# A helical minibinder on an Enterococcus nucleotidyltransferase

The surface covered by the binder lay on a nucleotidyltransferase family protein from Enterococcus, where helices met neighbouring loops. The helices presented tryptophans, an alanine and an aspartate, while the loops supplied proline, leucine, a second aspartate and several polar side chains. Nonpolar surface thus sat close to negative charge and to backbone groups available for hydrogen bonding.

Target sequence: MNNLLTEEQVCRWLEEDQQMMSLLRIIQSWHLPDCWLVAGTLRTFLWNRLSQKENQARDVDVIFFDPTLSYSDSEAWGASLASQYPQINWEIKNQAWMHQHNFADEEPYTSSLEAVSKYPETCTALACRLQGKKVEFVALWGLQDLANFRVRPTPQFAQSERYLQVYRQRVAKKNWATLWPALKIEG

Starting binder, 66 residues: NKKEEYYELAKKVVKELMKEMGVDDVNIYFQALREIAKIANEQGADEEILREKAKAYIEKLLKEQQ

Structure prediction before any mutation:
Amino acid sequence: MNNLLTEEQVCRWLEEDQQMMSLLRIIQSWHLPDCWLVAGTLRTFLWNRLSQKENQARDVDVIFFDPTLSYSDSEAWGASLASQYPQINWEIKNQAWMHQHNFADEEPYTSSLEAVSKYPETCTALACRLQGKKVEFVALWGLQDLANFRVRPTPQFAQSERYLQVYRQRVAKKNWATLWPALKIEG
Amino acid sequence: NKKEEYYELAKKVVKELMKEMGVDDVNIYFQALREIAKIANEQGADEEILREKAKAYIEKLLKEQQ
């Protein structure tokens, strides 16, 4: 199986989807710096479209980047924004404070997209935002793996055994193969 | 350190000013806080200057909500 999916096609799919556009308009209204809808929300959307399924993403994953705000104020602001739409399970995180999530020796990120590039799976390293009325979408490691239902570690997580173990533990906790039986999990 | 001192000053300035202006919007608070803390880190922390800039910025945010 060798499916092709382009970023332009993803943008069209997102712009056509009223639920996704509603989320993107809410996120845009927050005016958070370097702010993106990311990760599992986008992965689930795209796999559903490719497989003609309607599996539900658990969270709506939003990131921003502002090293000026403290960690605690970032969490308080995110909670306040989430409370405006309490029926949506928001996860809002300032990436300026997330670089040591896995290991204490990681260097600080310089942007939200740098953080996305260092997610565990290539199929998860996805970001989009609304600029005016146009969707901007980025797949940091391309869409080839996602389009072919392949789960592989990003270079960040393939670099050593300690990172690869984090990747494996994370993938083992997910039930992706139950939801999308065509998945091929590697690494 | 200076960065923590400036951050706490930015919080003080923004909280006091929003109270005086009758503004209680949490999103405006955090937007103003990040802007004023940024200014303090870049230009130094004269409280009167930060207050002037905070007022201008908060007024801009309020106008954008109209």

All structures and binding effects described here were computed, and measurements might tell a different story.

In the starting complex, the binder's first helix addressed target D73 through a salt bridge from K11 and a hydrogen bond from Y7. That tyrosine also rested against target L69, S70 and D73 and hydrogen-bonded to the S70 backbone. On the binder's second helix, N27 hydrogen-bonded to target W77, and F30 lay across target D73, A76 and W77. Binder Q31 touched the same tryptophan while bonding to the backbone of target W30 and H31. Farther along, binder L33 met target L69, and binder R34 stretched over target P33, L69 and W77 to pair with D66.

Each candidate was made from the running best and compared with it, beginning with this design. Replacements always refer to the binder.

## N27F

With N27F, in the second helix, predicted affinity fell sharply. The asparagine had hydrogen-bonded to target W77, whereas phenylalanine was larger and had no group to make the same bond. The model found no reliable placement for the candidate, so the lost bond and the added bulk remained only possible causes. The starting design stayed the running best.

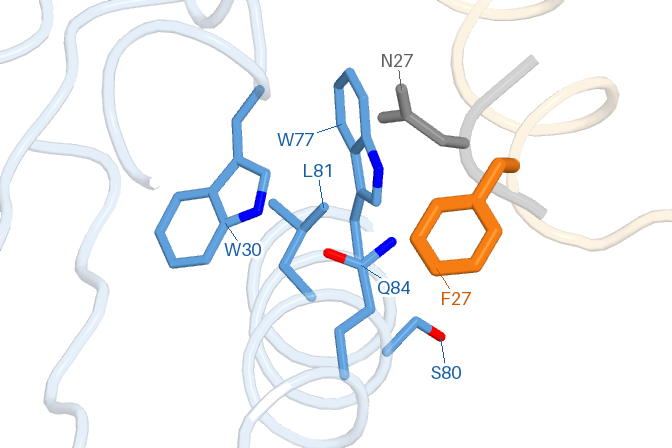
N27F is shown near target W30, W77, S80 and L81, with the old side chain in gray, the new one in orange and target residues in blue. These views use one predicted model apiece and draw its polar contacts as dashes; the text goes by what most predictions agree on, which may be fewer bonds.

## Y7F and Q31V

The candidate combining Y7F in the first helix with Q31V in the second was far less likely to bind, by the model. Phenylalanine lacked the hydroxyl that had bonded to target D73 and the S70 backbone, and valine lacked the amide that had reached the backbone of target W30 and H31. No dependable complex emerged. Removing these polar links plausibly explained the loss, although the share of each replacement was unknown. Neither was kept.

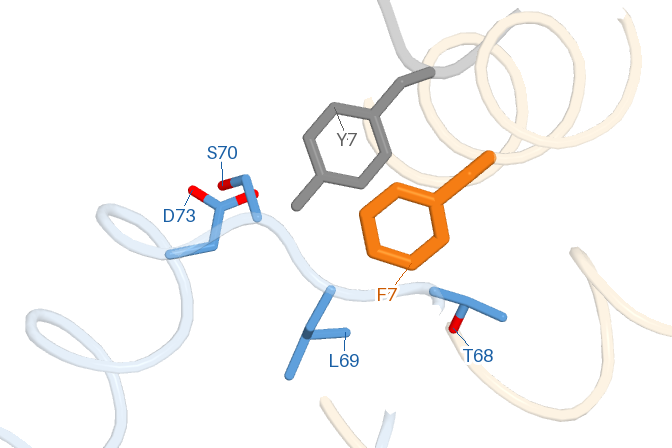
Y7F is shown beside target T68, L69, S70 and D73.

## Y6N and A37V

Together, Y6N in the first helix and A37V in the second were predicted to boost binding. Position 6 had no lasting contact with the target before or after. At position 37, where alanine had also lacked one, the larger valine just grazed target T68.

Elsewhere, binder Y7 gained a hydrogen bond to the side chain of target S70, binder V26 settled against target S80, and binder R34 added close packing to its salt bridge with target D66. This suggested a small adjustment in how the helices sat, though neither replacement could be credited alone. The candidate became the running best.

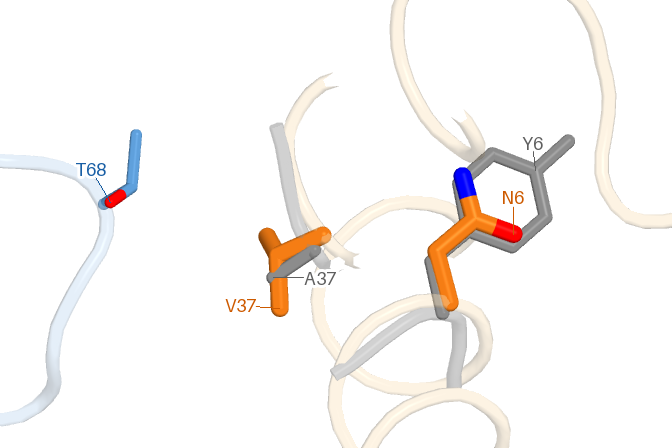
A37V and Y6N are shown with target T68.

## R34V

R34V, in the second helix, was expected to reduce affinity greatly. Arginine had combined a long stem, lying along target P33, L69 and W77, with a charged tip that paired with target D66. A short, neutral valine could probably supply neither the reach nor the attraction, and the candidate could not be placed with confidence. R34 was retained.

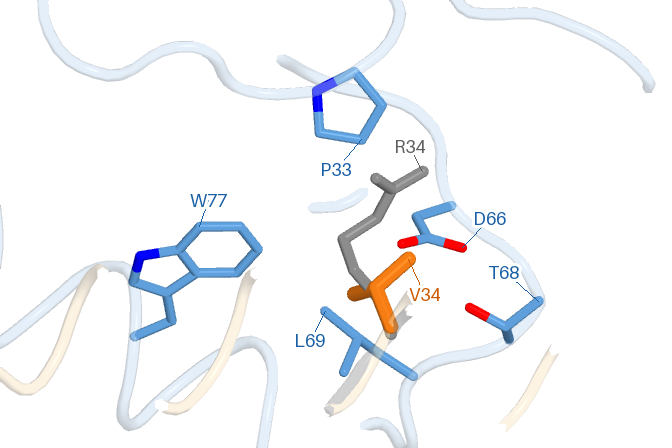
R34V, laid onto the earlier design's pose, is shown among target P33, D66, T68, L69 and W77.

## Q31Y and R34F

Predicted affinity fell steeply when Q31Y and R34F were made together in the second helix. Aromatic rings offered ample surface for packing, but they replaced the amide that had bonded to the backbone of target W30 and H31 and the charge that had met target D66. With no trustworthy arrangement to inspect, it could only be inferred that the rings failed to compensate. The running best was unchanged.

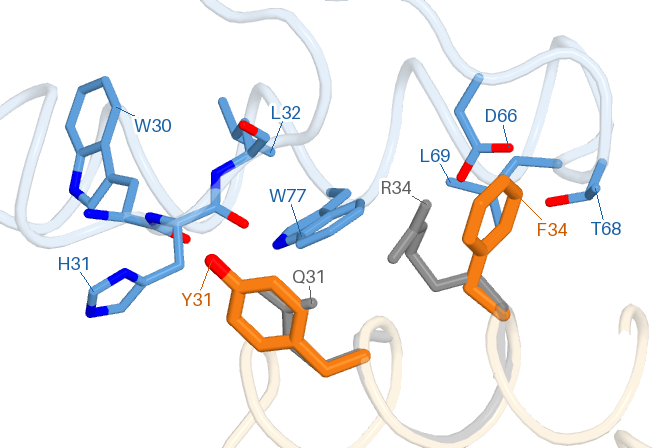
R34F and Q31Y, laid onto the earlier design's pose, are shown with target W30, H31, D66, L69 and W77.

## V26A

The replacement V26A, early in the second helix, was expected to enhance affinity. Valine had pressed against target S80, while alanine only brushed it. Less bulk may have let neighbouring side chains settle more comfortably, but the contacts themselves did not explain the gain. V26A was carried forward with Y6N and A37V.

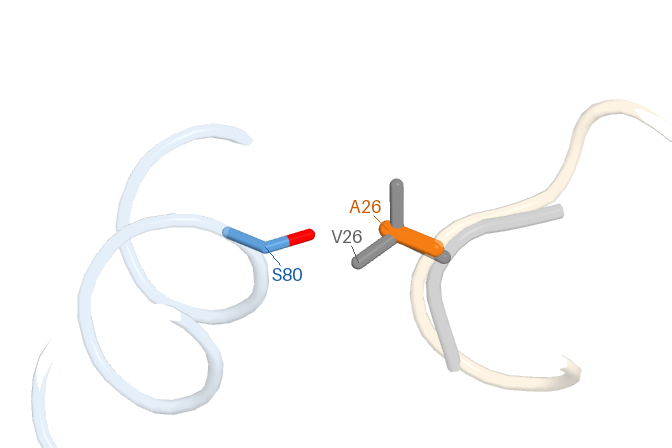
V26A is shown opposite target S80.

## N27F beside A26

Made in the running best that now carried A26, N27F was predicted to diminish binding severely. This time a complex could be examined. The phenylalanine lay against target H31, the asparagine's hydrogen bond to target W77 was gone, and binder Q31, a helical turn away, lost its bond to the backbone of target W30. The ring appeared to gain its new contact at the expense of the surrounding polar links. N27 stayed in place.

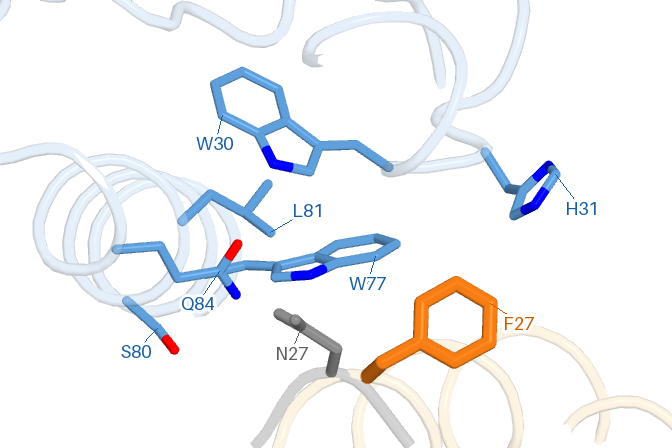
N27F is shown with target W30, H31, W77, S80 and L81.

## Q31R

Q31R made the binder less likely to bind, by the model. From the second helix, arginine still touched target W77 and also leaned on target H31, but it did not reproduce glutamine's hydrogen bonds to the backbone of target W30 and H31. An amide can both donate and accept hydrogen bonds, whereas the longer arginine side chain only donates, so the site seemed to favor glutamine's length and bonding pattern. The replacement was dropped.

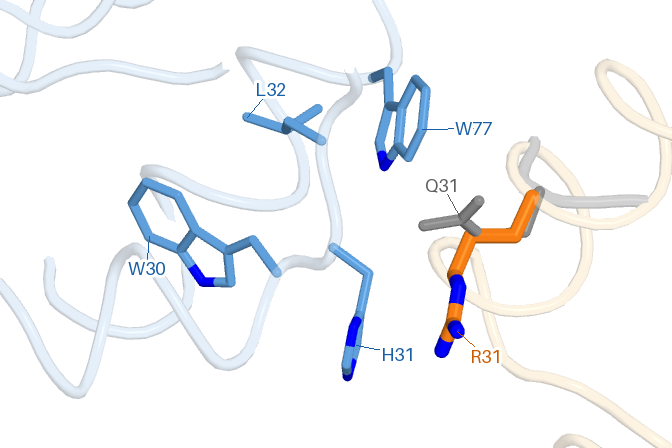
Q31R is shown next to target W30, H31, L32 and W77.

## I36A and K38I

With I36A and K38I, both in the second helix, predicted affinity rose. Neither isoleucine nor alanine at position 36 made a persistent contact with the target. The lysine at position 38 had rested on target T68, which the new isoleucine only skimmed.

Binder R34 and V37 now packed against target T68, and binder N27 reached target L81. In exchange, binder Q31 lost its bond to the backbone of target H31, and binder R34 left target W77. The second helix may have found a better seat on the loop carrying T68, but the two replacements were not tested apart. Both joined the running best.

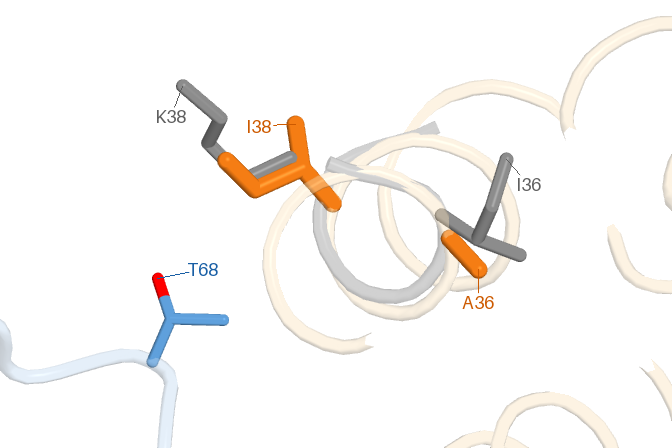
K38I and I36A are shown with target T68.

## R34Y

A large fall in predicted affinity followed R34Y. Arginine had fitted among target P33, D66, T68 and L69, with its charge paired to D66. The candidate adopted a different pose, in which the tyrosine met target T122, W141, R152, T154 and P155 and bonded to the backbone of P153. These new contacts more probably signalled the loss of the original anchor than a useful second site. The running best kept its arginine.

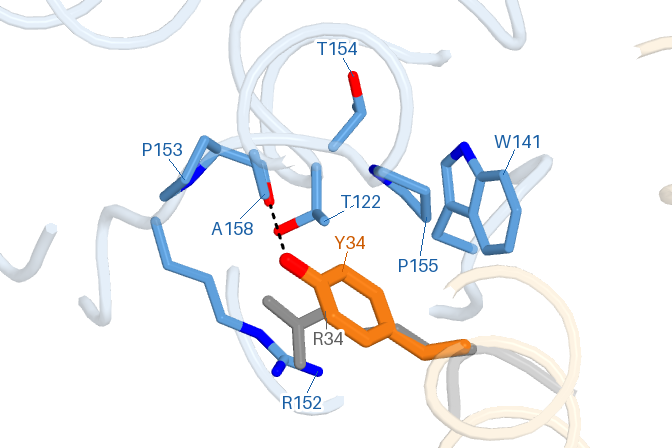
R34Y is shown near target T122, W141, R152, P153, T154 and P155, with the old binder laid onto the new pose.

## F30L

F30L, in the second helix, was predicted to diminish binding greatly. The phenylalanine ring had spanned D73, A76 and W77 on a target helix. Leucine preserved the nonpolar character but was smaller and branched, and no convincing complex was obtained. A broad, flat side chain apparently suited this surface in a way that hydrophobicity alone did not. F30 was retained.

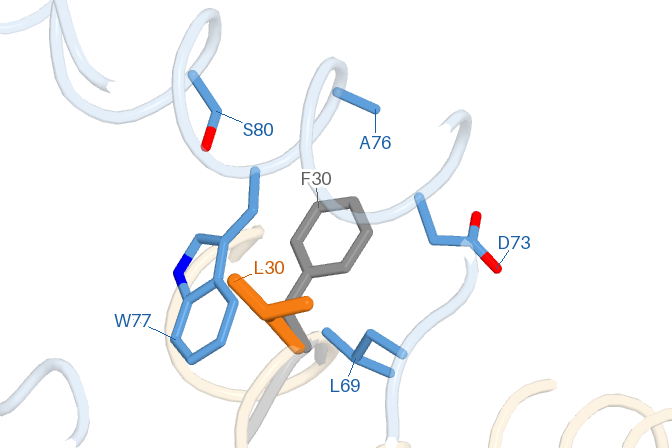
F30L, laid onto the earlier design's pose, is shown against target L69, D73, A76, W77 and S80.

## N27W and F30I

By the model, the candidate bearing N27W and F30I was much less likely to bind. Tryptophan put a bulky ring where a small amide had bonded to target W77 and touched L81, while isoleucine removed the flat ring from target D73, A76 and W77. The binder's position became uncertain. The result agreed with the single replacements at these second-helix positions, but could not be assigned to either change, and both were discarded.

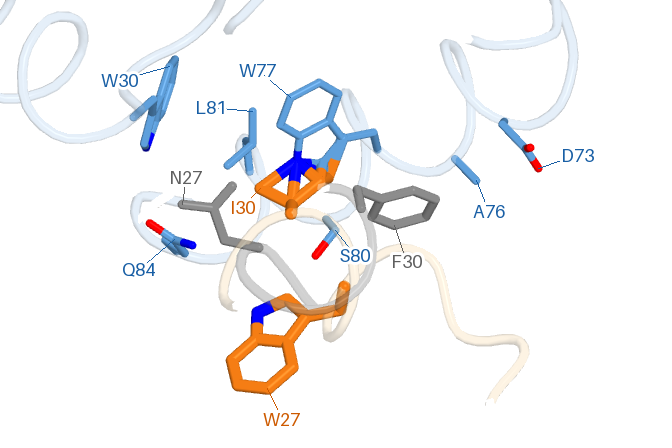
F30I and N27W are shown with target W30, D73, A76, W77, S80 and L81.

## F30Y and Q31K

Pairing F30Y with Q31K was expected to reduce affinity by a wide margin. Tyrosine kept the ring that had covered target A76 and W77 but added a hydroxyl, which would need room and a polar partner. Next to it, lysine replaced the amide bonded to the backbone of target W30 with a flexible, charged chain. No reliable structure was available to separate these effects, so tolerance for tyrosine alone remained unknown. The running best stood.

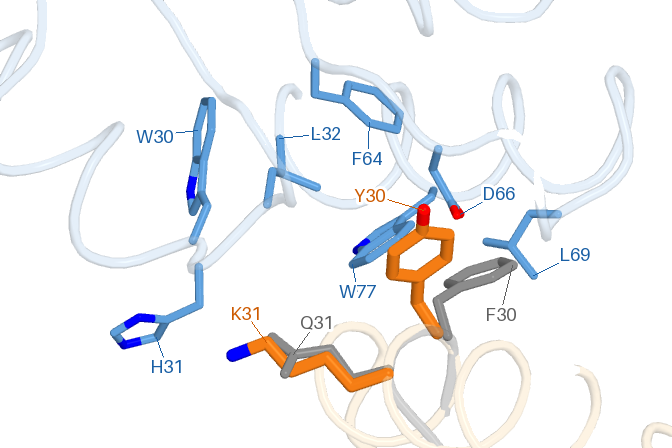
F30Y and Q31K, laid onto the earlier design's pose, are shown among target W30, H31, F64, D66, L69 and W77.

## Y7K and N27P

Y7K and N27P together sent predicted affinity far lower. In the first helix, lysine might have paired with target D73, but it lacked the ring that had rested on target L69 and S70. In the second, proline removed the hydrogen bond to target W77 and may have strained the local backbone. Either could have accounted for the absence of a well-defined complex, and neither was carried forward.

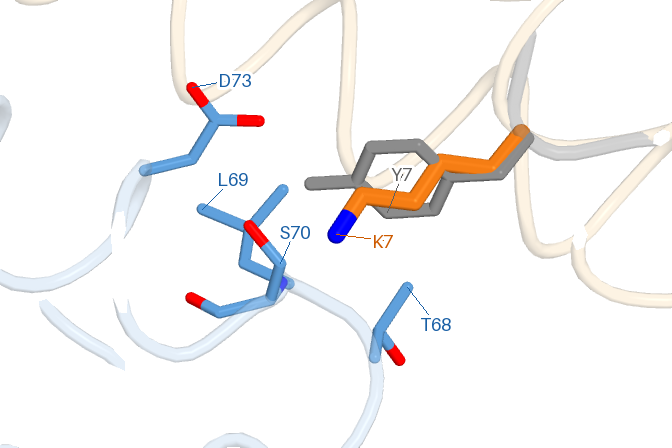
Y7K, laid onto the earlier design's pose, is shown beside target T68, L69, S70 and D73.

## Y7F and I38L

The combination of Y7F and I38L was predicted to diminish binding drastically. Position 38 exchanged one nonpolar isomer for another where there had been only a glancing contact with target T68. Position 7 lost the hydroxyl that had bonded to target D73 and to the side chain and backbone of S70. The hydroxyl was the likelier cause, although Y7F was never tested alone and this candidate had no secure placement. Neither replacement was adopted.

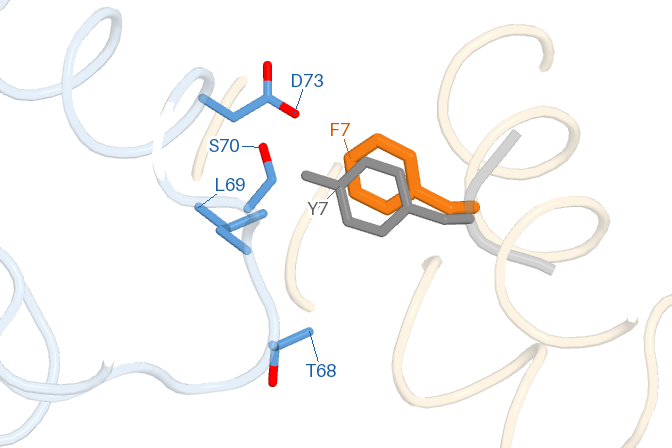
Y7F is shown with target T68, L69, S70 and D73.

## The design with Y6N, V26A, I36A, A37V and K38I

The best design overall carried these five replacements, and its predicted affinity was far above that of the starting binder. Its interface was modelled with confidence.

Final binder: NKKEENYELAKKVVKELMKEMGVDDANIYFQALREAVIIANEQGADEEILREKAKAYIEKLLKEQQ

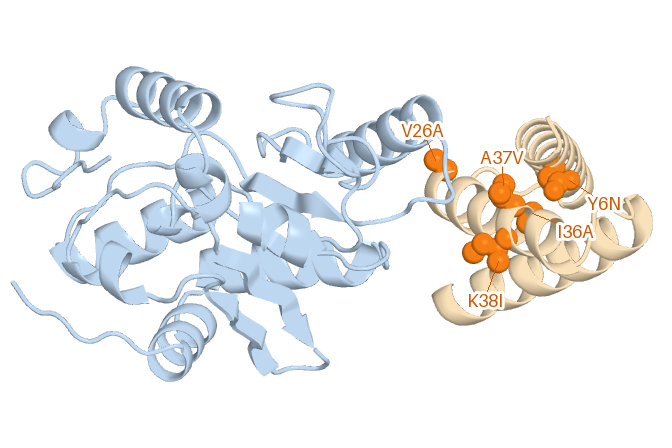
The whole final complex is shown with the target in pale blue, the binder in pale orange and the side chains that differ from the start as orange spheres.

## What the target favored

The predictions favored a flat aromatic ring surrounded by well-matched polar groups. Binder F30 provided the ring over target D73, A76 and W77. Position 27 suited a small amide that bonded to target W77, and position 31 a longer amide that reached the backbone of target W30. Position 34 suited arginine, with its stem along the target's loops and its charge at D66. Tyrosine at position 7 appeared to suit target S70 and D73, though that evidence came only from paired replacements. Binder K11 and L33 kept their respective contacts with target D73 and L69 but were never varied.

Predicted gains came from the margins, in candidates with alanine at position 26, asparagine at 6 together with valine at 37, and alanine at 36 together with isoleucine at 38. The changes to avoid, by the model, were bulky rings at position 27, aliphatic substitutes for F30, neutral substitutes for R34, and loss of the Q31 amide or, probably, the Y7 hydroxyl.